# Design review of a nanobody against a Streptomyces putative ATP/GTP-binding protein

The starting design was a nanobody that sat across a mostly helical face of a putative ATP/GTP-binding protein from Streptomyces. All structures and binding outcomes described here were computed, and none was measured in an assay.

Target sequence: MGWGDPLTLTVASNLNGCLSALGAHEEARRQCEEAVRRSRLALGPDDPRTLRAASNLAIFLRRLDDHQAALAVWEDTLLRYRRVLGEDHPDTLHAKRDLVALLRAMGEDDRAHAVAGEPPAGP

Starting nanobody: QVQLVESGGGLVQPGRSLRLSCAASGYTLSRGATAWYRQAPGKQRELVASITSLGRTDYADSVKGRFTISRDNGKNTVYLQMNSLKPEDTAVYYCNVALSAYWGQGTQVTVSS

A model of the two together, with the target as the first chain:
């Protein structure tokens, strides 16, 4: 089992959750960034495991309230999911839901409705 | 209210060029991703080219080296320059902004003699 192994990436993601629960947010961000870097080198930028690592980074950037950075990561990730897996693939739909959640956290409700395919918010 | 105008389609001979435009109002295109998709009759819509908020571009393999996506922030417009057009490029082309689930009418590109 080498570096970039799916089990290794899964363990790294769980450790980052634990670090975040203990308030080690900056270290968790560094670990997520390293996981994405390692995954891109070992597997390529379009590999679903690399996209999962990028998703974890975006989730953590949102926890740090760096919403613009989280958005940039999600834009790239969702565009890659759409290109590689198609718009209706379960992983693409999951990433779409995560982007919608981020947009709502940013107060971007009109964009969130547009991404989700929902009618504009009523009165 | 975001409004989007897709234009620049038409009928051209193989080997010629077209430039598609996606102009927005009510939304600053540099704040998010913009992508061009196309749909040929009887086929699924496919991603052709994309440009992220940070300016990173990506292309479908079938158009690499022939098509170029770009953004003019001063005009709030994203372009798709399509060179060396082939009959296989015949499709309705759609601009999608901010990863929206909604689709406009698109602009028809027809490549034939």

Numbering is sequential along each chain and follows no antibody scheme. In the binder's CDR3, Leu99 rested against target Glu75, Leu78, Leu79, Arg82 and Leu99, while Ala101 formed a backbone hydrogen bond with target Ala114. In CDR2, Ser53 hydrogen-bonded to target Glu75, Arg56 paired with target Asp76, and Asp58 paired with target Arg80 and Arg83. In CDR1, Tyr27 lay against target Arg111, Arg31 paired with target Glu108, and Ala33 met target Glu75.

## Around target Glu75 and Ala114

R31D/A33H/L99V, when placed in the starting design, shifted predicted binding very unfavorably. The variant had no reliable pose, so its contacts could not be read. Asp31 put a negative charge where arginine had paired with target Glu108, His33 added bulk beside target Glu75, and Val99 shortened a side chain that had packed extensively. Any of these could have contributed.

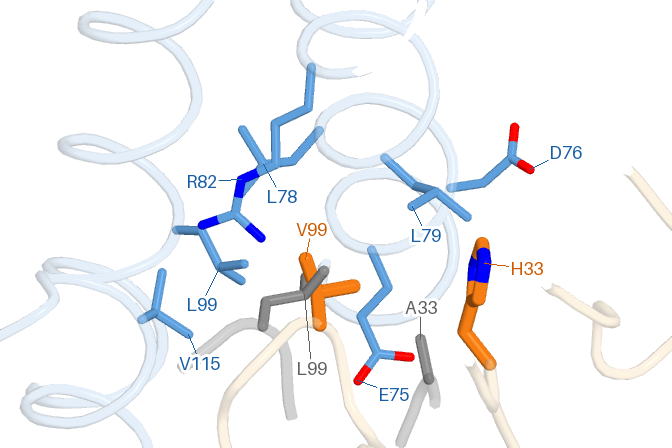
Close-up of L99V and A33H near target Glu75, Leu78, Leu79 and Arg82, with old side chains gray, new ones orange and target residues blue. Each close-up shows one of several predicted models, with close polar atoms joined by dashes; only those that persist from model to model count as bonds in the text.

With R56S/L99I/A101E in place, the binder was predicted to underperform the starting design by a wide margin. No dependable pose emerged. Ser56 could not keep the salt bridge to target Asp76, Ile99 reshaped a hydrophobic contact, and Glu101 added charge near target Ala114, but their effects could not be separated.

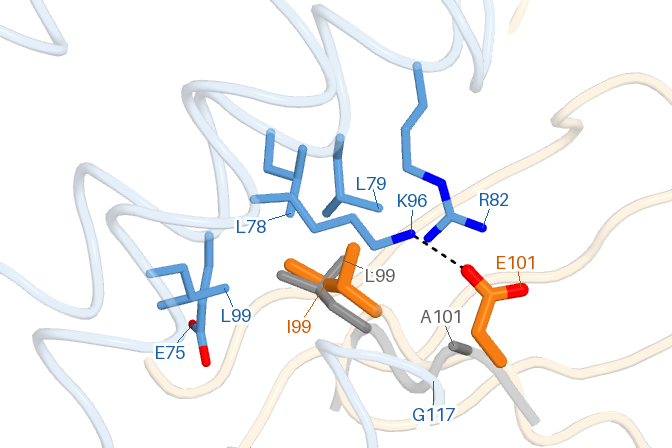
L99I and A101E with target Glu75, Leu79, Arg82, Lys96 and Gly117.

Computationally, the binder carrying S53N bound less well than the starting design, and its placement was uncertain. Binder Ser53 had hydrogen-bonded to target Glu75 through both backbone and side chain. Asparagine is also polar, but its longer amide probably could not reproduce the small hydroxyl's geometry.

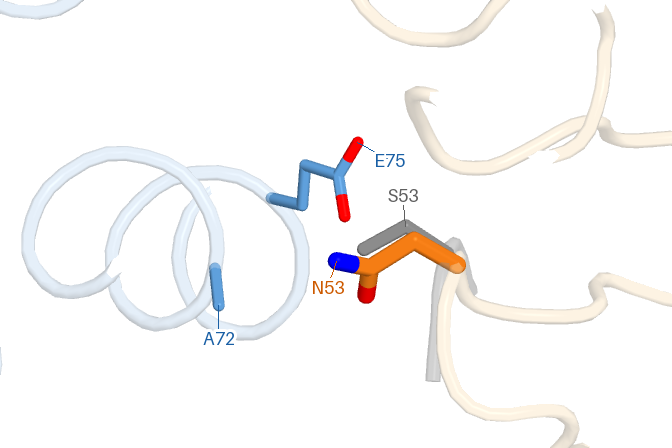
S53N laid onto the earlier design's pose, beside target Ala72 and Glu75.

The takeaway for S50V/S53F was that predicted binding deteriorated sharply. The complex could not be modelled with confidence. Phe53 replaced the hydroxyl that had bonded to target Glu75 with a large ring, a plausible cause, although the branched Val50 beside target Leu79 may have shared the blame.

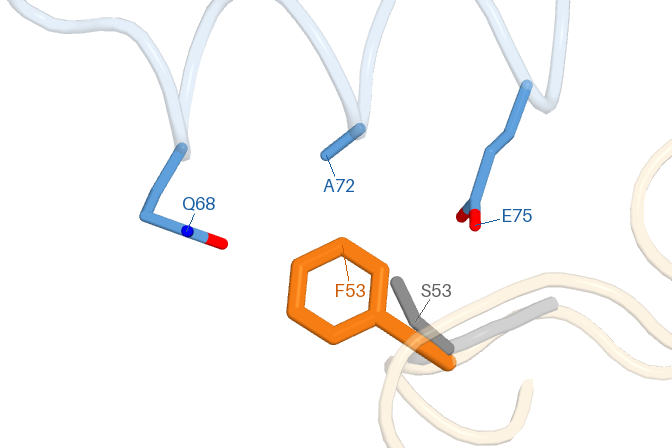
S53F laid onto the earlier design's pose, beside target Gln68, Ala72 and Glu75.

S100T amounted to a downgrade in predicted binding. Binder Ser100 had rested against target Ala114, and the threonine variant gave no trustworthy pose. Branching next to the backbone may have suited this loop poorly, but there were no contacts to confirm it.

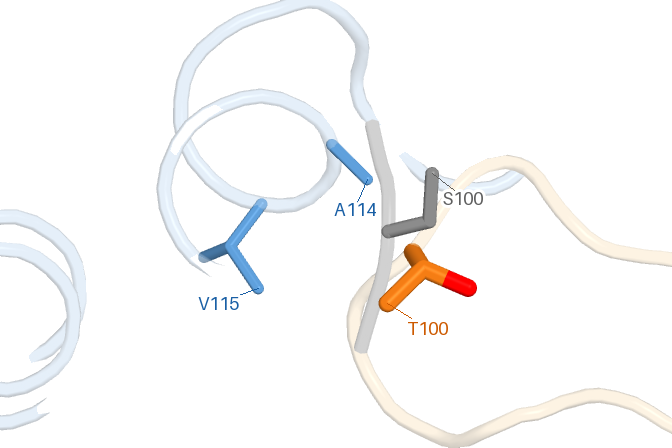
S100T with target Ala114 and Val115.

## CDR2 and its surroundings

S50G/R56K/A98G, introduced into the starting design, shifted predicted binding favorably and became the best design so far. Lys56 kept the salt bridge to target Asp76 and also packed against it, though it remained near the positive target Arg40 and Arg80. Gly50 only grazed target Leu79, and Gly98 only grazed target Val115. Binder Thr52 newly met target Glu75 and Asp76, suggesting that the smaller side chains together let CDR2 settle closer.

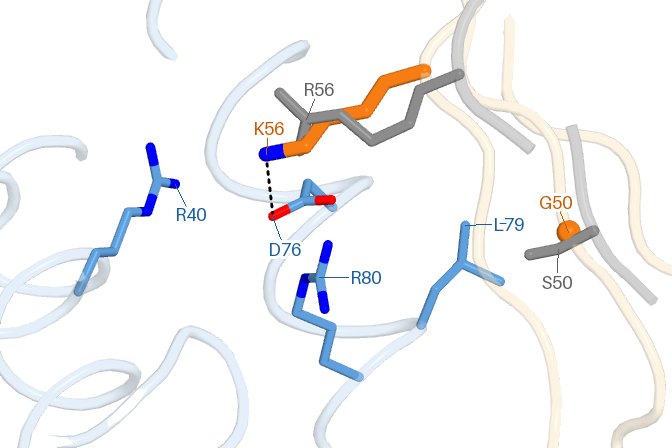
R56K and S50G with target Arg40, Asp76, Leu79 and Arg80.

With Y27R/L54F added, the binder roughly matched the best design so far in predicted binding, and the pair was not kept. Phe54 extended leucine's contact with target Ala72 to target Gln68 and Leu71. However, Arg27 found no stable partner where tyrosine had lain against target Arg111, and binder Leu99 lost touch with target Leu99. The gains and losses may have cancelled.

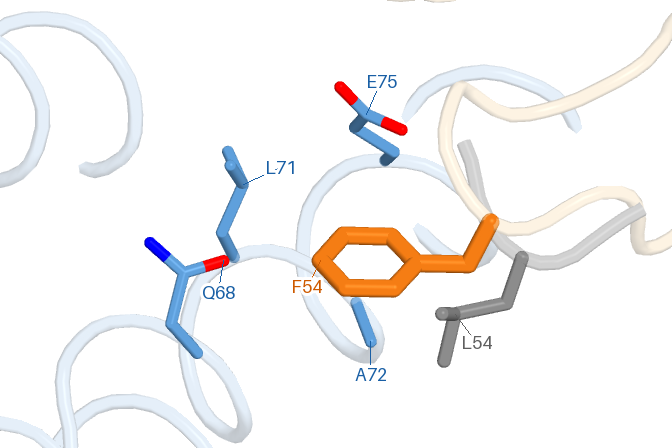
L54F with target Gln68, Leu71, Ala72 and Glu75.

In the computation, the binder carrying Y59L/G98F bound less favorably than the best design so far. Both positions made only glancing contact before and after, 59 with target Arg83 and 98 with target Val115, and Phe98 also brushed target Arg111. The cost may have been indirect, since binder Leu99 lost its packing against target Leu99, as did binder Tyr102 against target Gly117.

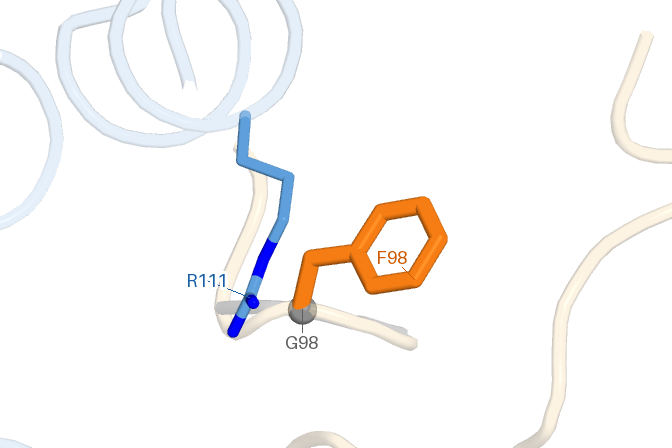
G98F with target Arg111.

For I51Y, the verdict was weaker predicted binding. Binder Ile51 had scarcely reached target Leu79, and the variant could not be placed reliably, so the contacts did not explain the result. This position usually faces a nanobody's core, where a tyrosine might have disturbed the support for CDR2.

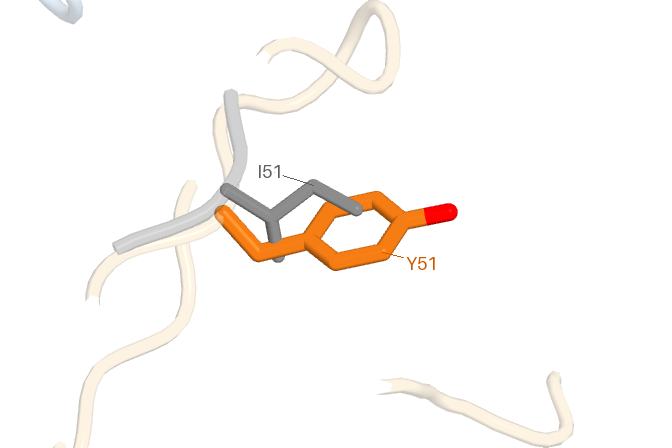
I51Y, with no target residue close enough to be drawn.

## The CDR3 and CDR1 contacts

L99F was an upgrade to predicted binding and was carried forward. Phe99 met the same target residues as leucine had: Glu75, Leu78, Leu79, Arg82 and Leu99. Its backbone hydrogen bond to target Arg82 was absent in this model, and binder Ser100 eased away from target Ala114. With no new partners to explain the gain, the likeliest inference was that the larger ring filled this leucine-rich patch better.

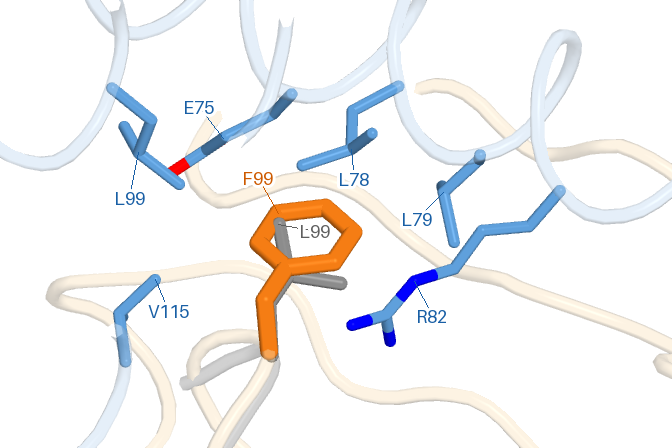
L99F with target Glu75, Leu78, Leu79, Arg82, Leu99 and Val115.

Y27K/A33Y/S100K, when placed in the best design so far, shifted predicted binding far in the unfavorable direction. No credible pose remained. Lys27 put a positive charge where tyrosine had met target Arg111, Tyr33 may have crowded target Glu75, and Lys100 may have been repelled by target Arg82 and Lys96. None was tested alone.

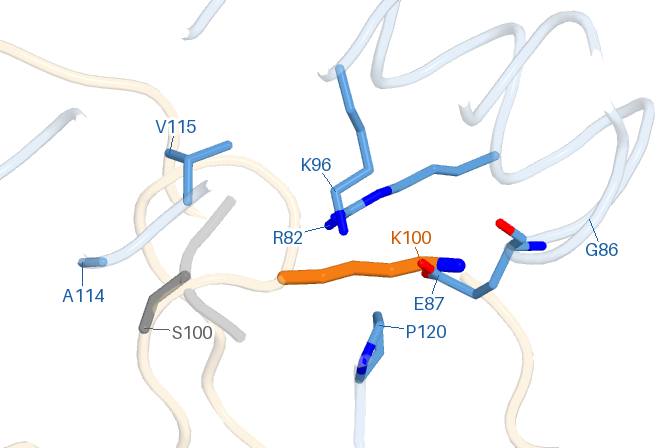
S100K laid onto the earlier design's pose, near target Arg82, Glu87, Lys96 and Ala114.

With R31W in place, the modelled binder underperformed the best design so far. Trp31 kept a backbone hydrogen bond to target Arg111 and removed the like-charge pairing with it, but gave up the salt bridge to target Glu108. That bridge apparently mattered more than either this relief or the contact that binder Ser100 regained with target Ala114.

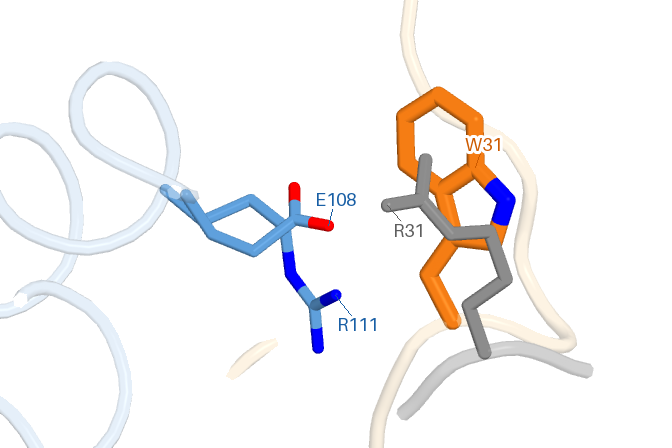
R31W with target Glu108 and Arg111.

The binder carrying A101L was computed to bind less well than the best design so far. Leu101 preserved the backbone hydrogen bond with target Ala114 and added packing against target Gly117, while binder Asn96 gained a hydrogen bond to target Arg82. These apparent gains left the decline unexplained.

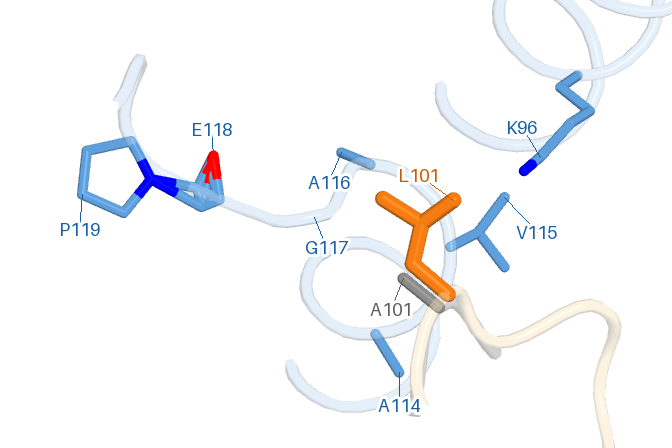
A101L with target Lys96, Ala114, Val115 and Gly117.

## Around the target's arginines and Lys96

The takeaway for G32D/S100D was that predicted binding improved, and both mutations were kept. Two positions that had hardly touched the target now formed salt bridges, Asp32 with target Arg111 and Asp100 with target Arg82 and Lys96. Binder Arg45 also paired with target Glu87, and binder Ala33 packed against target Leu79.

Against these gains, binder Asp32, Asp100 and Asp61 lay near the acidic target Glu75, Glu87 and Asp46, respectively. The binder also lost the packing of Tyr27 against target Arg111 and of Leu54 against target Ala72, along with the backbone hydrogen bond from Ala33 to target Glu75. The new salt bridges probably outweighed these costs, though neither mutation could be credited alone.

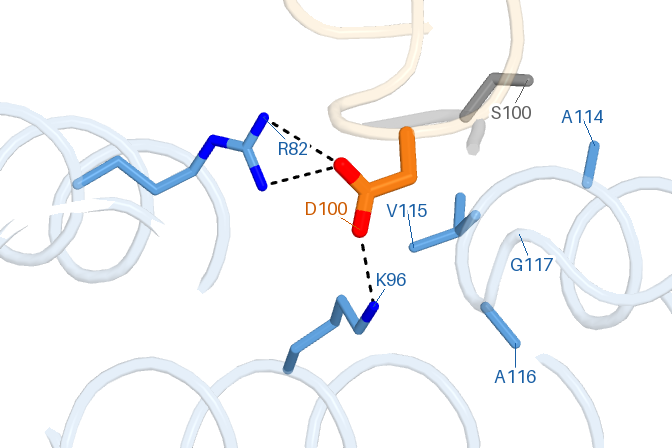
S100D with target Arg82, Lys96, Ala114 and Val115.

K56R, a return to the starting residue, was a downgrade to predicted binding. Lysine had packed against target Asp76 and formed a salt bridge with it, whereas arginine held no lasting contact. Binder Ala33 and Asp58 also lost their packing against target Leu79 and Arg80, respectively. In this background, the slimmer lysine seemed better able to reach target Asp76 beside target Arg40 and Arg80.

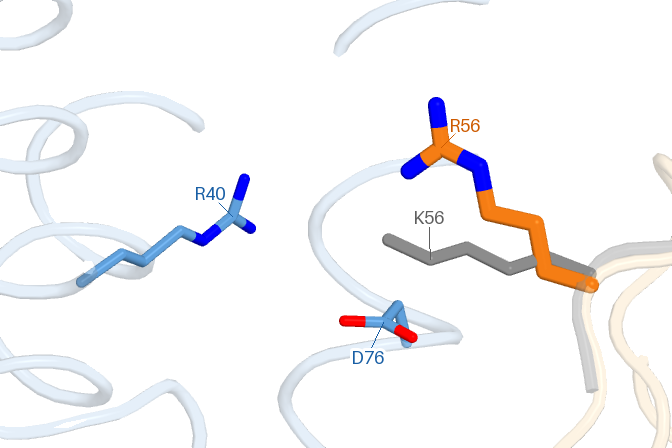
K56R with target Arg40 and Asp76.

D32R, placed in the best design so far, shifted predicted binding steeply downward. Arg32 lay against target Arg111, turning a salt bridge into a meeting of positive charges. Binder Leu54 regained target Ala72, but binder Ala33 lost target Leu79. The charge reversal was the likely cause, suggesting that target Arg111 mattered more to this position than the nearby target Glu75.

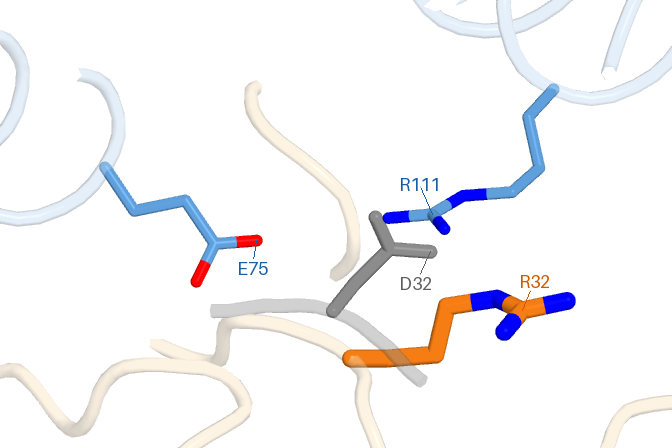
D32R with target Glu75 and Arg111.

## The whole interface

The best design overall carried G32D/S50G/R56K/A98G/L99F/S100D. It was predicted to bind far better than the starting design, with moderate confidence in the modelled interface.

Final nanobody: QVQLVESGGGLVQPGRSLRLSCAASGYTLSRDATAWYRQAPGKQRELVAGITSLGKTDYADSVKGRFTISRDNGKNTVYLQMNSLKPEDTAVYYCNVGFDAYWGQGTQVTVSS

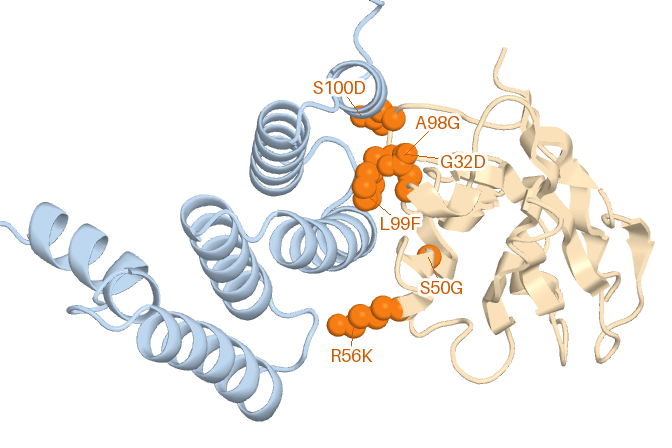
The final complex, with the target pale blue, the binder pale orange and side chains that differ from the start as orange spheres.

The predictions favored a binder with a hydrophobic center surrounded by matched charges. At the center, binder position 99 did best with phenylalanine against target Leu78, Leu79 and Leu99. Around it, acidic binder residues met basic ones: Asp32 with target Arg111, Asp100 with target Arg82 and Lys96, and the unmutated Asp58 with target Arg80 and Arg83. The target's acidic Glu108, Asp76 and Glu75 were best served by binder Arg31, Lys56 and the small hydroxyl of Ser53, respectively. Glycines at binder positions 50 and 98 were favored only as part of a combined change.

The predictions argued against replacing binder Ser53 with larger residues, giving up the charge of Arg31, or placing arginine at 32 or 56. They also disfavored tyrosine at 51, threonine at 100 and leucine at 101. Bulk at binder positions 33 and 98, valine or isoleucine at 99, and lysine at 100 appeared only in combinations that fared worse, so the case for avoiding them was less certain.